# Mutating a minibinder against a response regulator receiver protein

The surface this binder covers, on a response regulator receiver protein from Verrucomicrobiae, spans three helices and nearby loops. Leucines, methionines and aromatic side chains give it hydrophobic patches, interspersed with acidic residues and an arginine. The binder is a helical protein of 84 residues. Every structure and outcome described here is computed, and none comes from a binding experiment.

Target sequence: MMRPRILIVDDEPDIVELVSFNLRAEGYEVVTASNGLDAVTQANSLIPDLIVLDLMLPEMDGLSVCELLHRFPTTARIPIIMLTAWTSELSRLIGLDYGAEDYMTKPFSPRELVLRVKKTLQAHPARPDGNQLN

Starting binder: PLSPEERARYREMKAHFEALMEAIEEYLERDGGDIEEALGDPRLQRALALQSGLVELFSSGRADEITPEMFEQAARSYEEFLSQ

Here is the predicted structure of the unmutated complex.
């Protein structure tokens, strides 16, 4: 049985630990990155099923990470949920301009994040070609 | 809501960001480019860091501190990356 793999990208260890604990409790496999360069590398290597991505990362911001991943065929389909401290006006611009699947403002409810992860994964199922006959 | 000046700064940041992403894509298409090698290049790292600084000013409500010189420096950095 394949567990969905979630990549959590945030440089705040307490956020990473909180989100990881809640997602693992729901049966997800969790991998983590604390900066944007590592996030791009891990996404290309591991091909996670979903990425939770903080906007504010050291060295390489989350918008740059999101756009780079959308330009590679192997990672372009991975849904990304952005975590942002931006106002709702700026968050709307992110949604229009950078193509994130969803976004949540900080501070956020871990329960709400888990529900959005679940909803997003349900909307982006694994490629069904192998199950077409079933 | 954003002021007219803040919206103009956002549009400039976005245009620069798109040019930076196109520069990275161009590099990767050249010599069978490797994303890990590109991201390790100090000229690209400088361009990404400048972009991240712009994003930080917007996220902290300090978009009025963005100057034309910051965009020129950012463009110079990715142009240097591409000129190799």
């Amino acid at each position: 049985m394949m567990r969905p793999r979630i990549l959590i990208v945030d440089d705040e260890p307490d956020i990473v630990e909180l989100v990881s604990f809640n997602l693992r409790a729901e049966g997800y496999e969790v991998v983590t990155a604390s900066n944007g360069l590592d996030a791009v590398t891990q996404a290309n290597s591991l091909i996670p099923d979903l990425i939770v991505l903080d906007l504010m990362l050291p060295e390489m911001d989350g918008l740059s990470v999101c756009e780079l991943l959308h330009r590679f065929p192997t990672t372009a389909r991975i849904p990304i949920i952005m975590l942002t401290a931006w106002t709702s006006e700026l968050s709307r611009l992110i949604g229009l301009d950078y193509g994130a699947e969803d976004y949540m403002t900080k501070p956020f409810s871990p329960r709400e994040l888990v529900l959005r992860v679940k909803k997003t994964l349900q909307a982006h199922p694994a490629r069904p070609d192998g199950n077409q006959l079933n | 809501p954003l002021s007219p000046e803040e919206r103009a700064r956002y549009r400039e940041m976005k245009a620069h960001f798109e040019a930076l992403m196109e520069a990275i894509e161009e590099y990767l298409e050249r010599d069978g480019g490797d994303i890990e090698e590109a991201l390790g290049d100090p000229r690209l790292q400088r361009a990404l860091a400048l972009q991240s600084g712009l994003v930080e000013l917007f996220s902290s409500g300090r978009a009025d501190e963005i100057t034309p010189e910051m965009f020129e420096q950012a463009a110079r950095s990715y142009e240097e990356f591409l000129s190799q």

Each trial mutates the incumbent, meaning the best binder so far. Mutations are always in the binder, and target residues are identified as such.

## Trial 1: L2R and I24F

Binder L2, in the opening loop, rests on target L90, while I24 in helix 1 meets target L68. The variant scores below the starting design and is dropped. Its placement on the target is uncertain. Either a charge beside one leucine or a bulky ring against the other could be responsible.

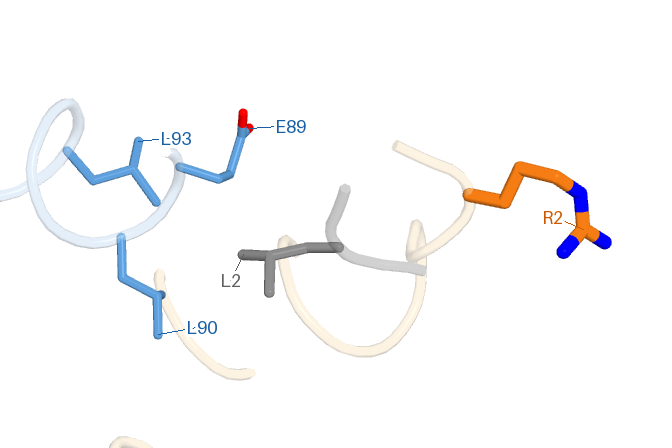
L2R laid onto the earlier pose, with the old side chain gray, the new one orange, and target E89, L90 and L93 blue. In every panel, a dashed line is a polar contact in that particular model; some don't hold up in repeat predictions, and the text doesn't count them.

## Trial 2: Y10M and F58H

Y10 in binder helix 1 lies against target L93 and D97, hydrogen bonding to the latter. F58 in helix 3 grazes target W86 and L90. Predicted binding is weaker with this pair, and no reliable pose emerges. Methionine lacks tyrosine's hydroxyl and histidine is more polar than phenylalanine, so both may contribute.

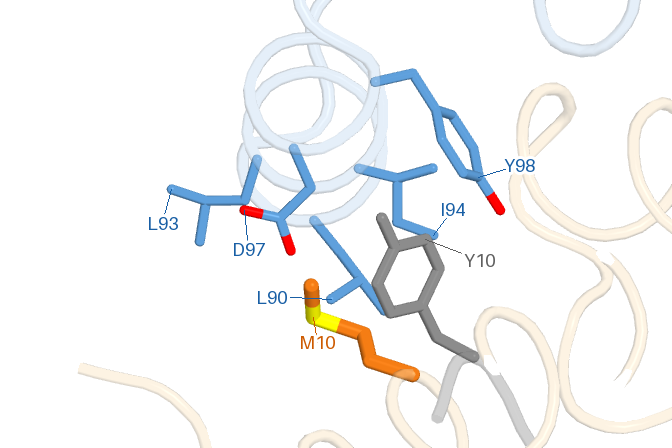
Y10M with target L90, L93, I94, D97 and Y98.

## Trial 3: I35M and F58R

I35 in binder helix 2 contacts target F72, and binder F58 sits at the fringe of target W86 and L90. This variant scores far below the incumbent and cannot be placed with confidence. Arginine may be costly beside those hydrophobic residues, though its effect cannot be separated from the methionine's.

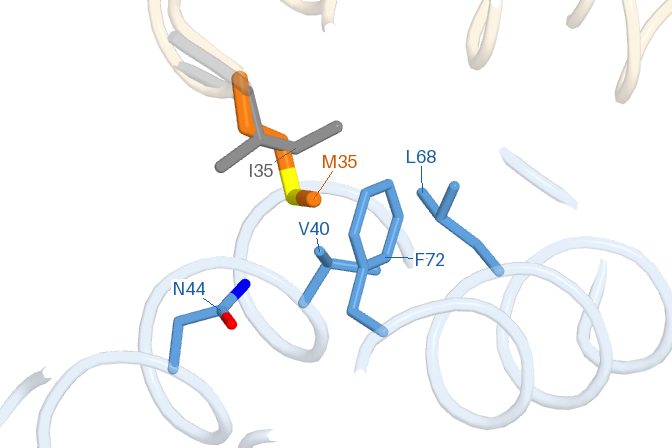
I35M with target V40, N44, L68 and F72.

## Trial 4: M21R

M21 in binder helix 1 nestles among target E67, L68 and R71. With arginine there, predicted binding is far weaker. There is no dependable pose to inspect, but the single mutation fixes the blame. Although arginine might pair with target E67, its long, charged side chain probably fits poorly beside target L68 and R71.

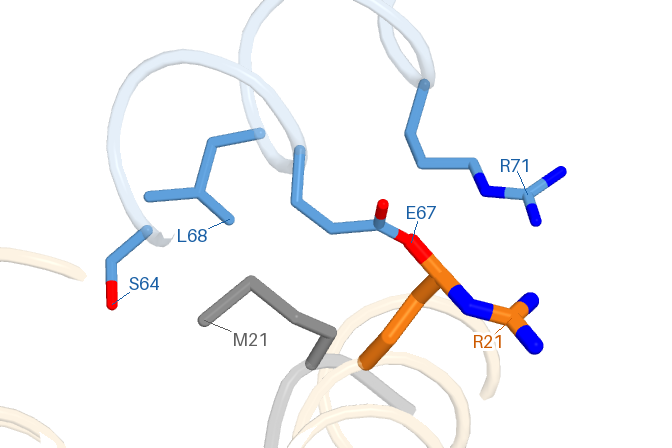
M21R with target S64, E67, L68 and R71.

## Trial 5: E25N and I35F

E25 in binder helix 1 forms a salt bridge with target R71, and binder I35 touches target F72. The result falls below the incumbent, with its binding geometry unresolved. Neutral asparagine cannot preserve the charge pair, which is one plausible cost. The larger side chain at position 35 is another.

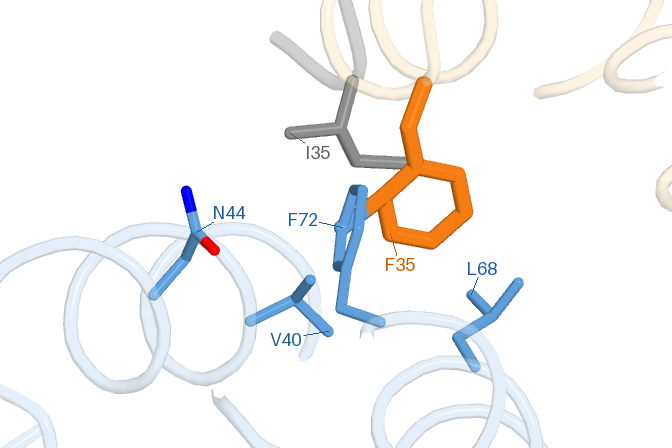
I35F with target V40, N44, L68 and F72.

## Trial 6: Q51I and S52A

In binder helix 3, Q51 brushes target D61 and S64, while S52 hydrogen bonds to both the backbone and side chain of target D61. Together the mutations weaken predicted binding, so the starting design stays. Two polar groups are gone, but without a trustworthy pose, contacts cannot show which matters.

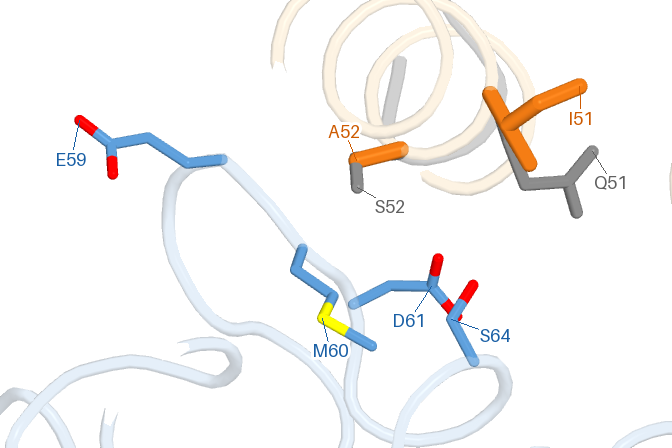
S52A and Q51I with target E59, M60, D61 and S64.

## Trial 7: S52N

Binder S52, the hydrogen-bond partner of target D61, becomes asparagine. Predicted binding is essentially unchanged, and the mutation is not kept. N52 still touches target D61 but makes neither hydrogen bond, suggesting that those bonds bring little net benefit.

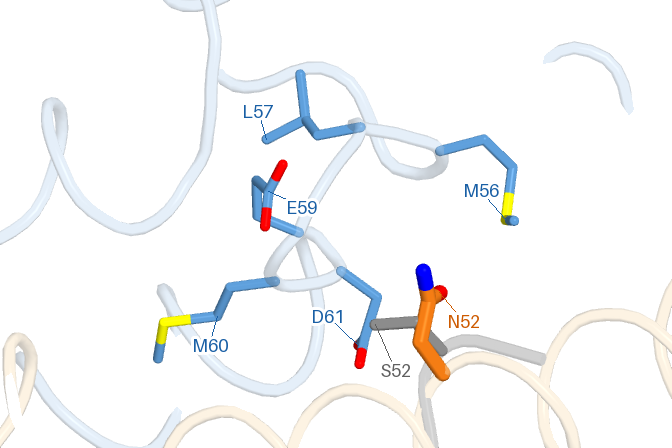
S52N with target M56, L57, E59, M60 and D61.

## Trial 8: S52A

Alanine removes the hydroxyl that binder S52 offers to target D61. The variant scores above the incumbent and replaces it. A52 stays against target D61. Elsewhere, binder K14 gains a salt bridge to target D97, binder A49 a backbone hydrogen bond to target E59, and binder F58 a contact with target I94, while binder Y10 loses its packing against target D97.

Polar groups must shed water to pair at an interface, so a small nonpolar residue may settle here more cheaply. The comparison also points to Q51I as the liability in trial 6, at least in that background.

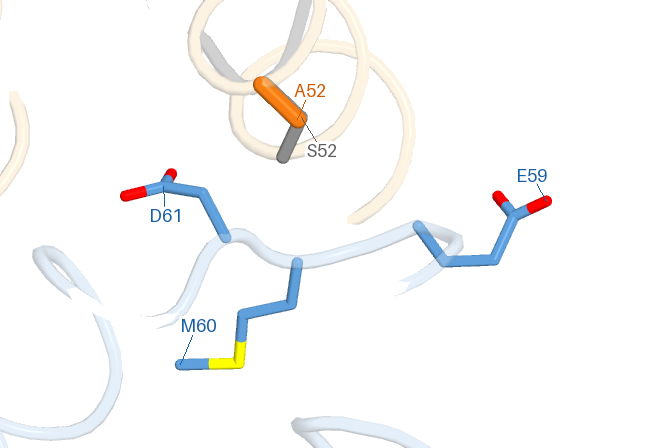
S52A with target E59, M60 and D61.

## Trial 9: S59F

In the incumbent, S59 of binder helix 3 touches and hydrogen bonds to target W86. Predicted binding is stronger with phenylalanine, which is carried forward. The ring reaches target L63, W86, S91 and I94. Covering this largely hydrophobic patch likely repays the lost hydrogen bond.

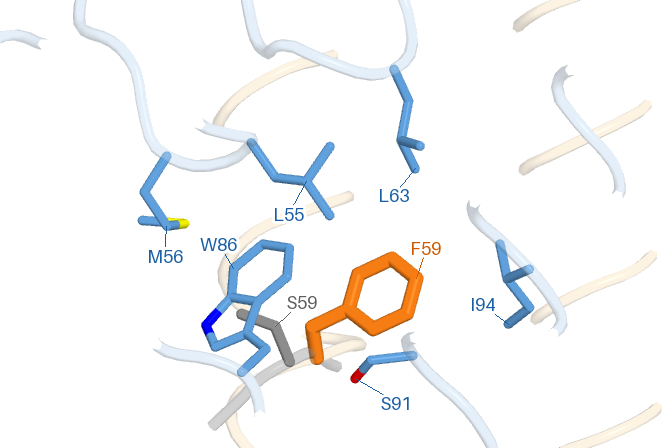
S59F with target L55, M56, L63, W86, S91 and I94.

## Trial 10: P1G

P1, at the binder's amino terminus, has no persistent contact with the target. Glycine scores about level with it, and the incumbent stands. G1 also finds no lasting partner, consistent with a position outside the interface.

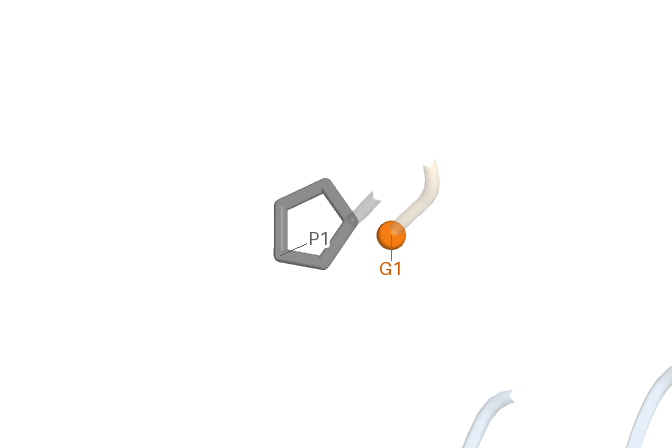
P1G, with no target residue near enough to draw.

## Trial 11: F17I and L48F

F17 in binder helix 1 covers target L63, S64, E67 and Y98, while L48 in helix 3 meets target M60. The pair scores above the incumbent, and both mutations are kept. I17 retains its predecessor's partners except target S64, and F48 spans target M60, S64 and L68. Binder M21 also picks up target S64, while binder E25 and E36 lose packing against target R71 and T41, respectively.

Moving aromatic bulk from one helix to the other may match the surface better, but neither mutation is tested alone.

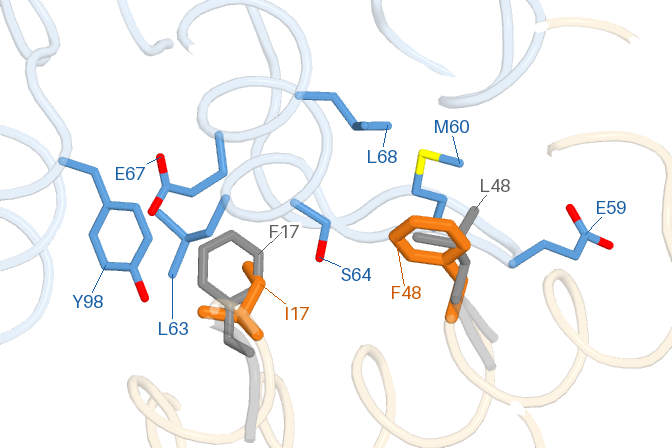
F17I and L48F with target E59, M60, L63, S64, E67, L68 and Y98.

## Trial 12: F48Q and F59G

Binder F48 lies across target M60, S64 and L68, and binder F59 covers the patch around target W86. Replacing both makes predicted binding far weaker and leaves no convincing pose. The likely cause is lost hydrophobic packing, since glutamine is polar and glycine has no side chain, though each one's share is unknown.

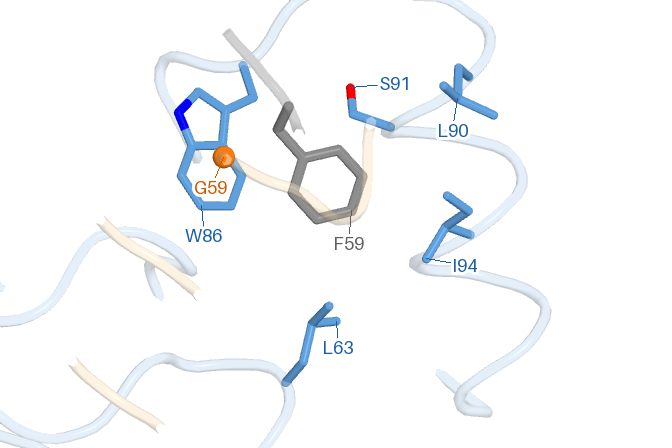
F59G laid onto the earlier pose, with target L63, W86, L90, S91 and I94.

## Trial 13: I17Y and M21Y

Binder I17 contacts target L63, E67 and Y98, and binder M21 contacts target S64, E67, L68 and R71. The double tyrosine variant scores far below the incumbent. Y17 trades target E67 for S64 and hydrogen bonds to target D61. Y21 keeps the methionine's partners and bonds to the backbone of target S64, while binder A49 gains packing against target E59.

These contacts do not explain the loss. Crowding or the cost of burying hydroxyls might.

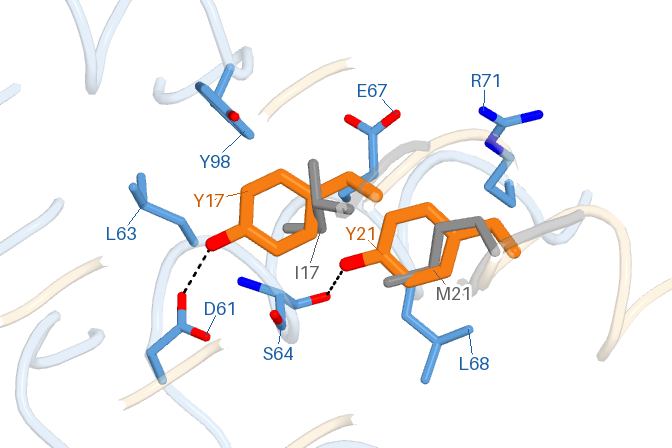
M21Y and I17Y with target D61, L63, S64, E67, L68, R71 and Y98.

## Trial 14: Q45D and F48Y

Q45 in binder helix 3 skims target L37 and E59, and binder F48 engages target M60, S64 and L68. Predicted binding is much weaker, so neither mutation is kept. D45 remains in glancing contact with target E59, bringing like charges together, and Y48 loses target L68. Repulsion, a poorly accommodated hydroxyl, or both could account for the drop.

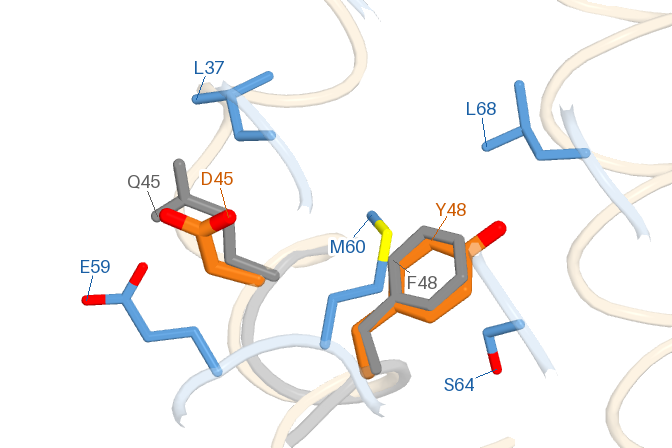
F48Y and Q45D with target L37, E59, M60, S64 and L68.

## Trial 15: L28F and I35F

Binder L28 in helix 1 and I35 in helix 2 both lean on target F72. With two phenylalanines, the design scores below the incumbent. F28 keeps that contact, while F35 adds target V40, N44 and L68. The wider reach leaves the result unexplained, although every variant that replaces I35 has fared worse, always alongside another mutation.

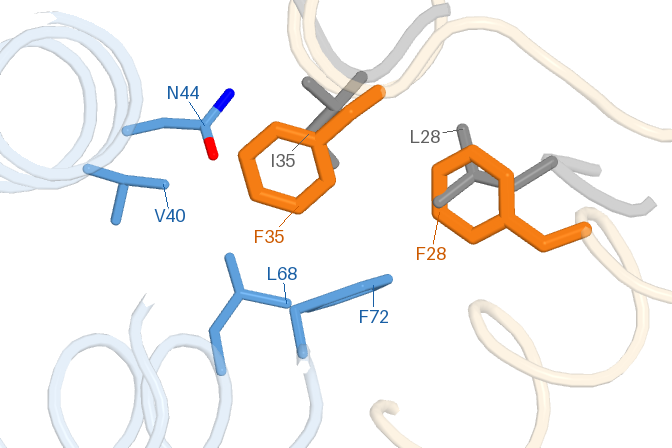
I35F and L28F with target V40, N44, L68 and F72.

## Trial 16: M21V and Q51I

Binder M21 sits against target S64, E67, L68 and R71, while binder Q51 only just reaches target D61 and S64. Predicted binding is stronger, and this variant becomes the incumbent. V21 gives up only target S64, and I51 remains peripheral. Binder E25 and E36 regain packing against target R71 and T41, and binder Y10 exchanges target Y98 for L93.

The compact valine may let neighboring residues seat better. However, neither mutation is isolated here, and Q51I may behave differently than it does in trial 6.

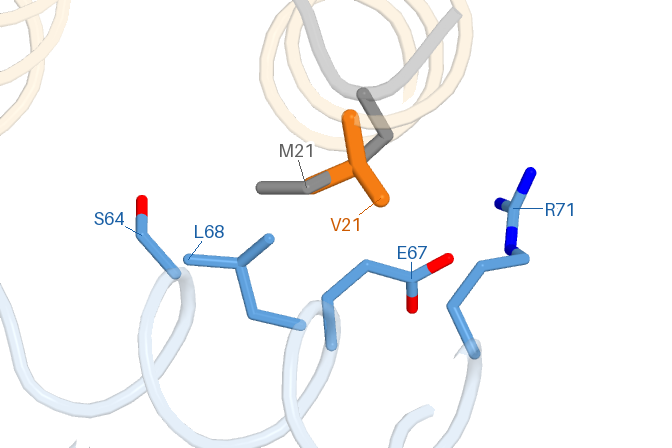
M21V with target S64, E67, L68 and R71.

## The final design

The best design comes from trial 16 and carries F17I, M21V, L48F, Q51I, S52A and S59F. It scores far above the start, and its interface is predicted with confidence.

Final binder: PLSPEERARYREMKAHIEALVEAIEEYLERDGGDIEEALGDPRLQRAFALIAGLVELFFSGRADEITPEMFEQAARSYEEFLSQ

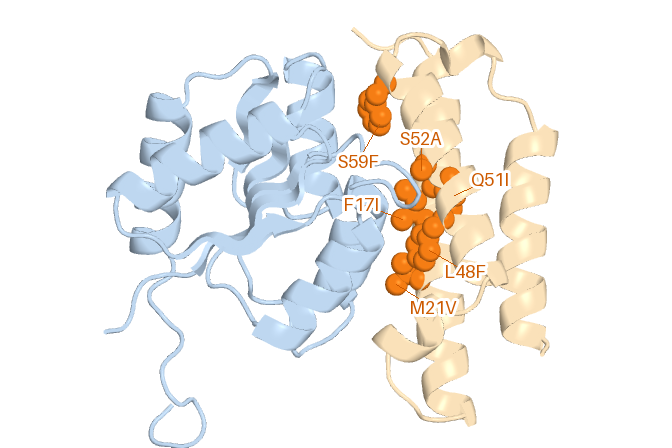
The final complex, with the target pale blue, the binder pale orange, and side chains that differ from the start as orange spheres.

## What this target wants

The predictions favor a hydrophobic center. On binder helix 3, that means phenylalanine at 59 against target L63, W86 and I94, and a small alanine at 52 beside target M60 and D61. Both have support from single mutations. Paired mutations favor phenylalanine at binder position 48, over target M60 and L68, and compact aliphatic residues at binder positions 17 and 21.

Around this center, the favored design keeps binder L28 and I35 against target F72. Polar links complete the modelled interface: binder Y10 hydrogen bonds to target D97, and binder E25 and R7 form salt bridges with target R71 and E89, respectively.

The clearest thing to avoid is arginine at binder position 21. With less certainty about individual causes, the predictions also disfavor tyrosines at 17 and 21, polar groups at 48 or 58, aspartate at 45, glycine at 59, and rings at 28 and 35. On this surface, well-fitted nonpolar side chains appear to count for more than added hydrogen bonds.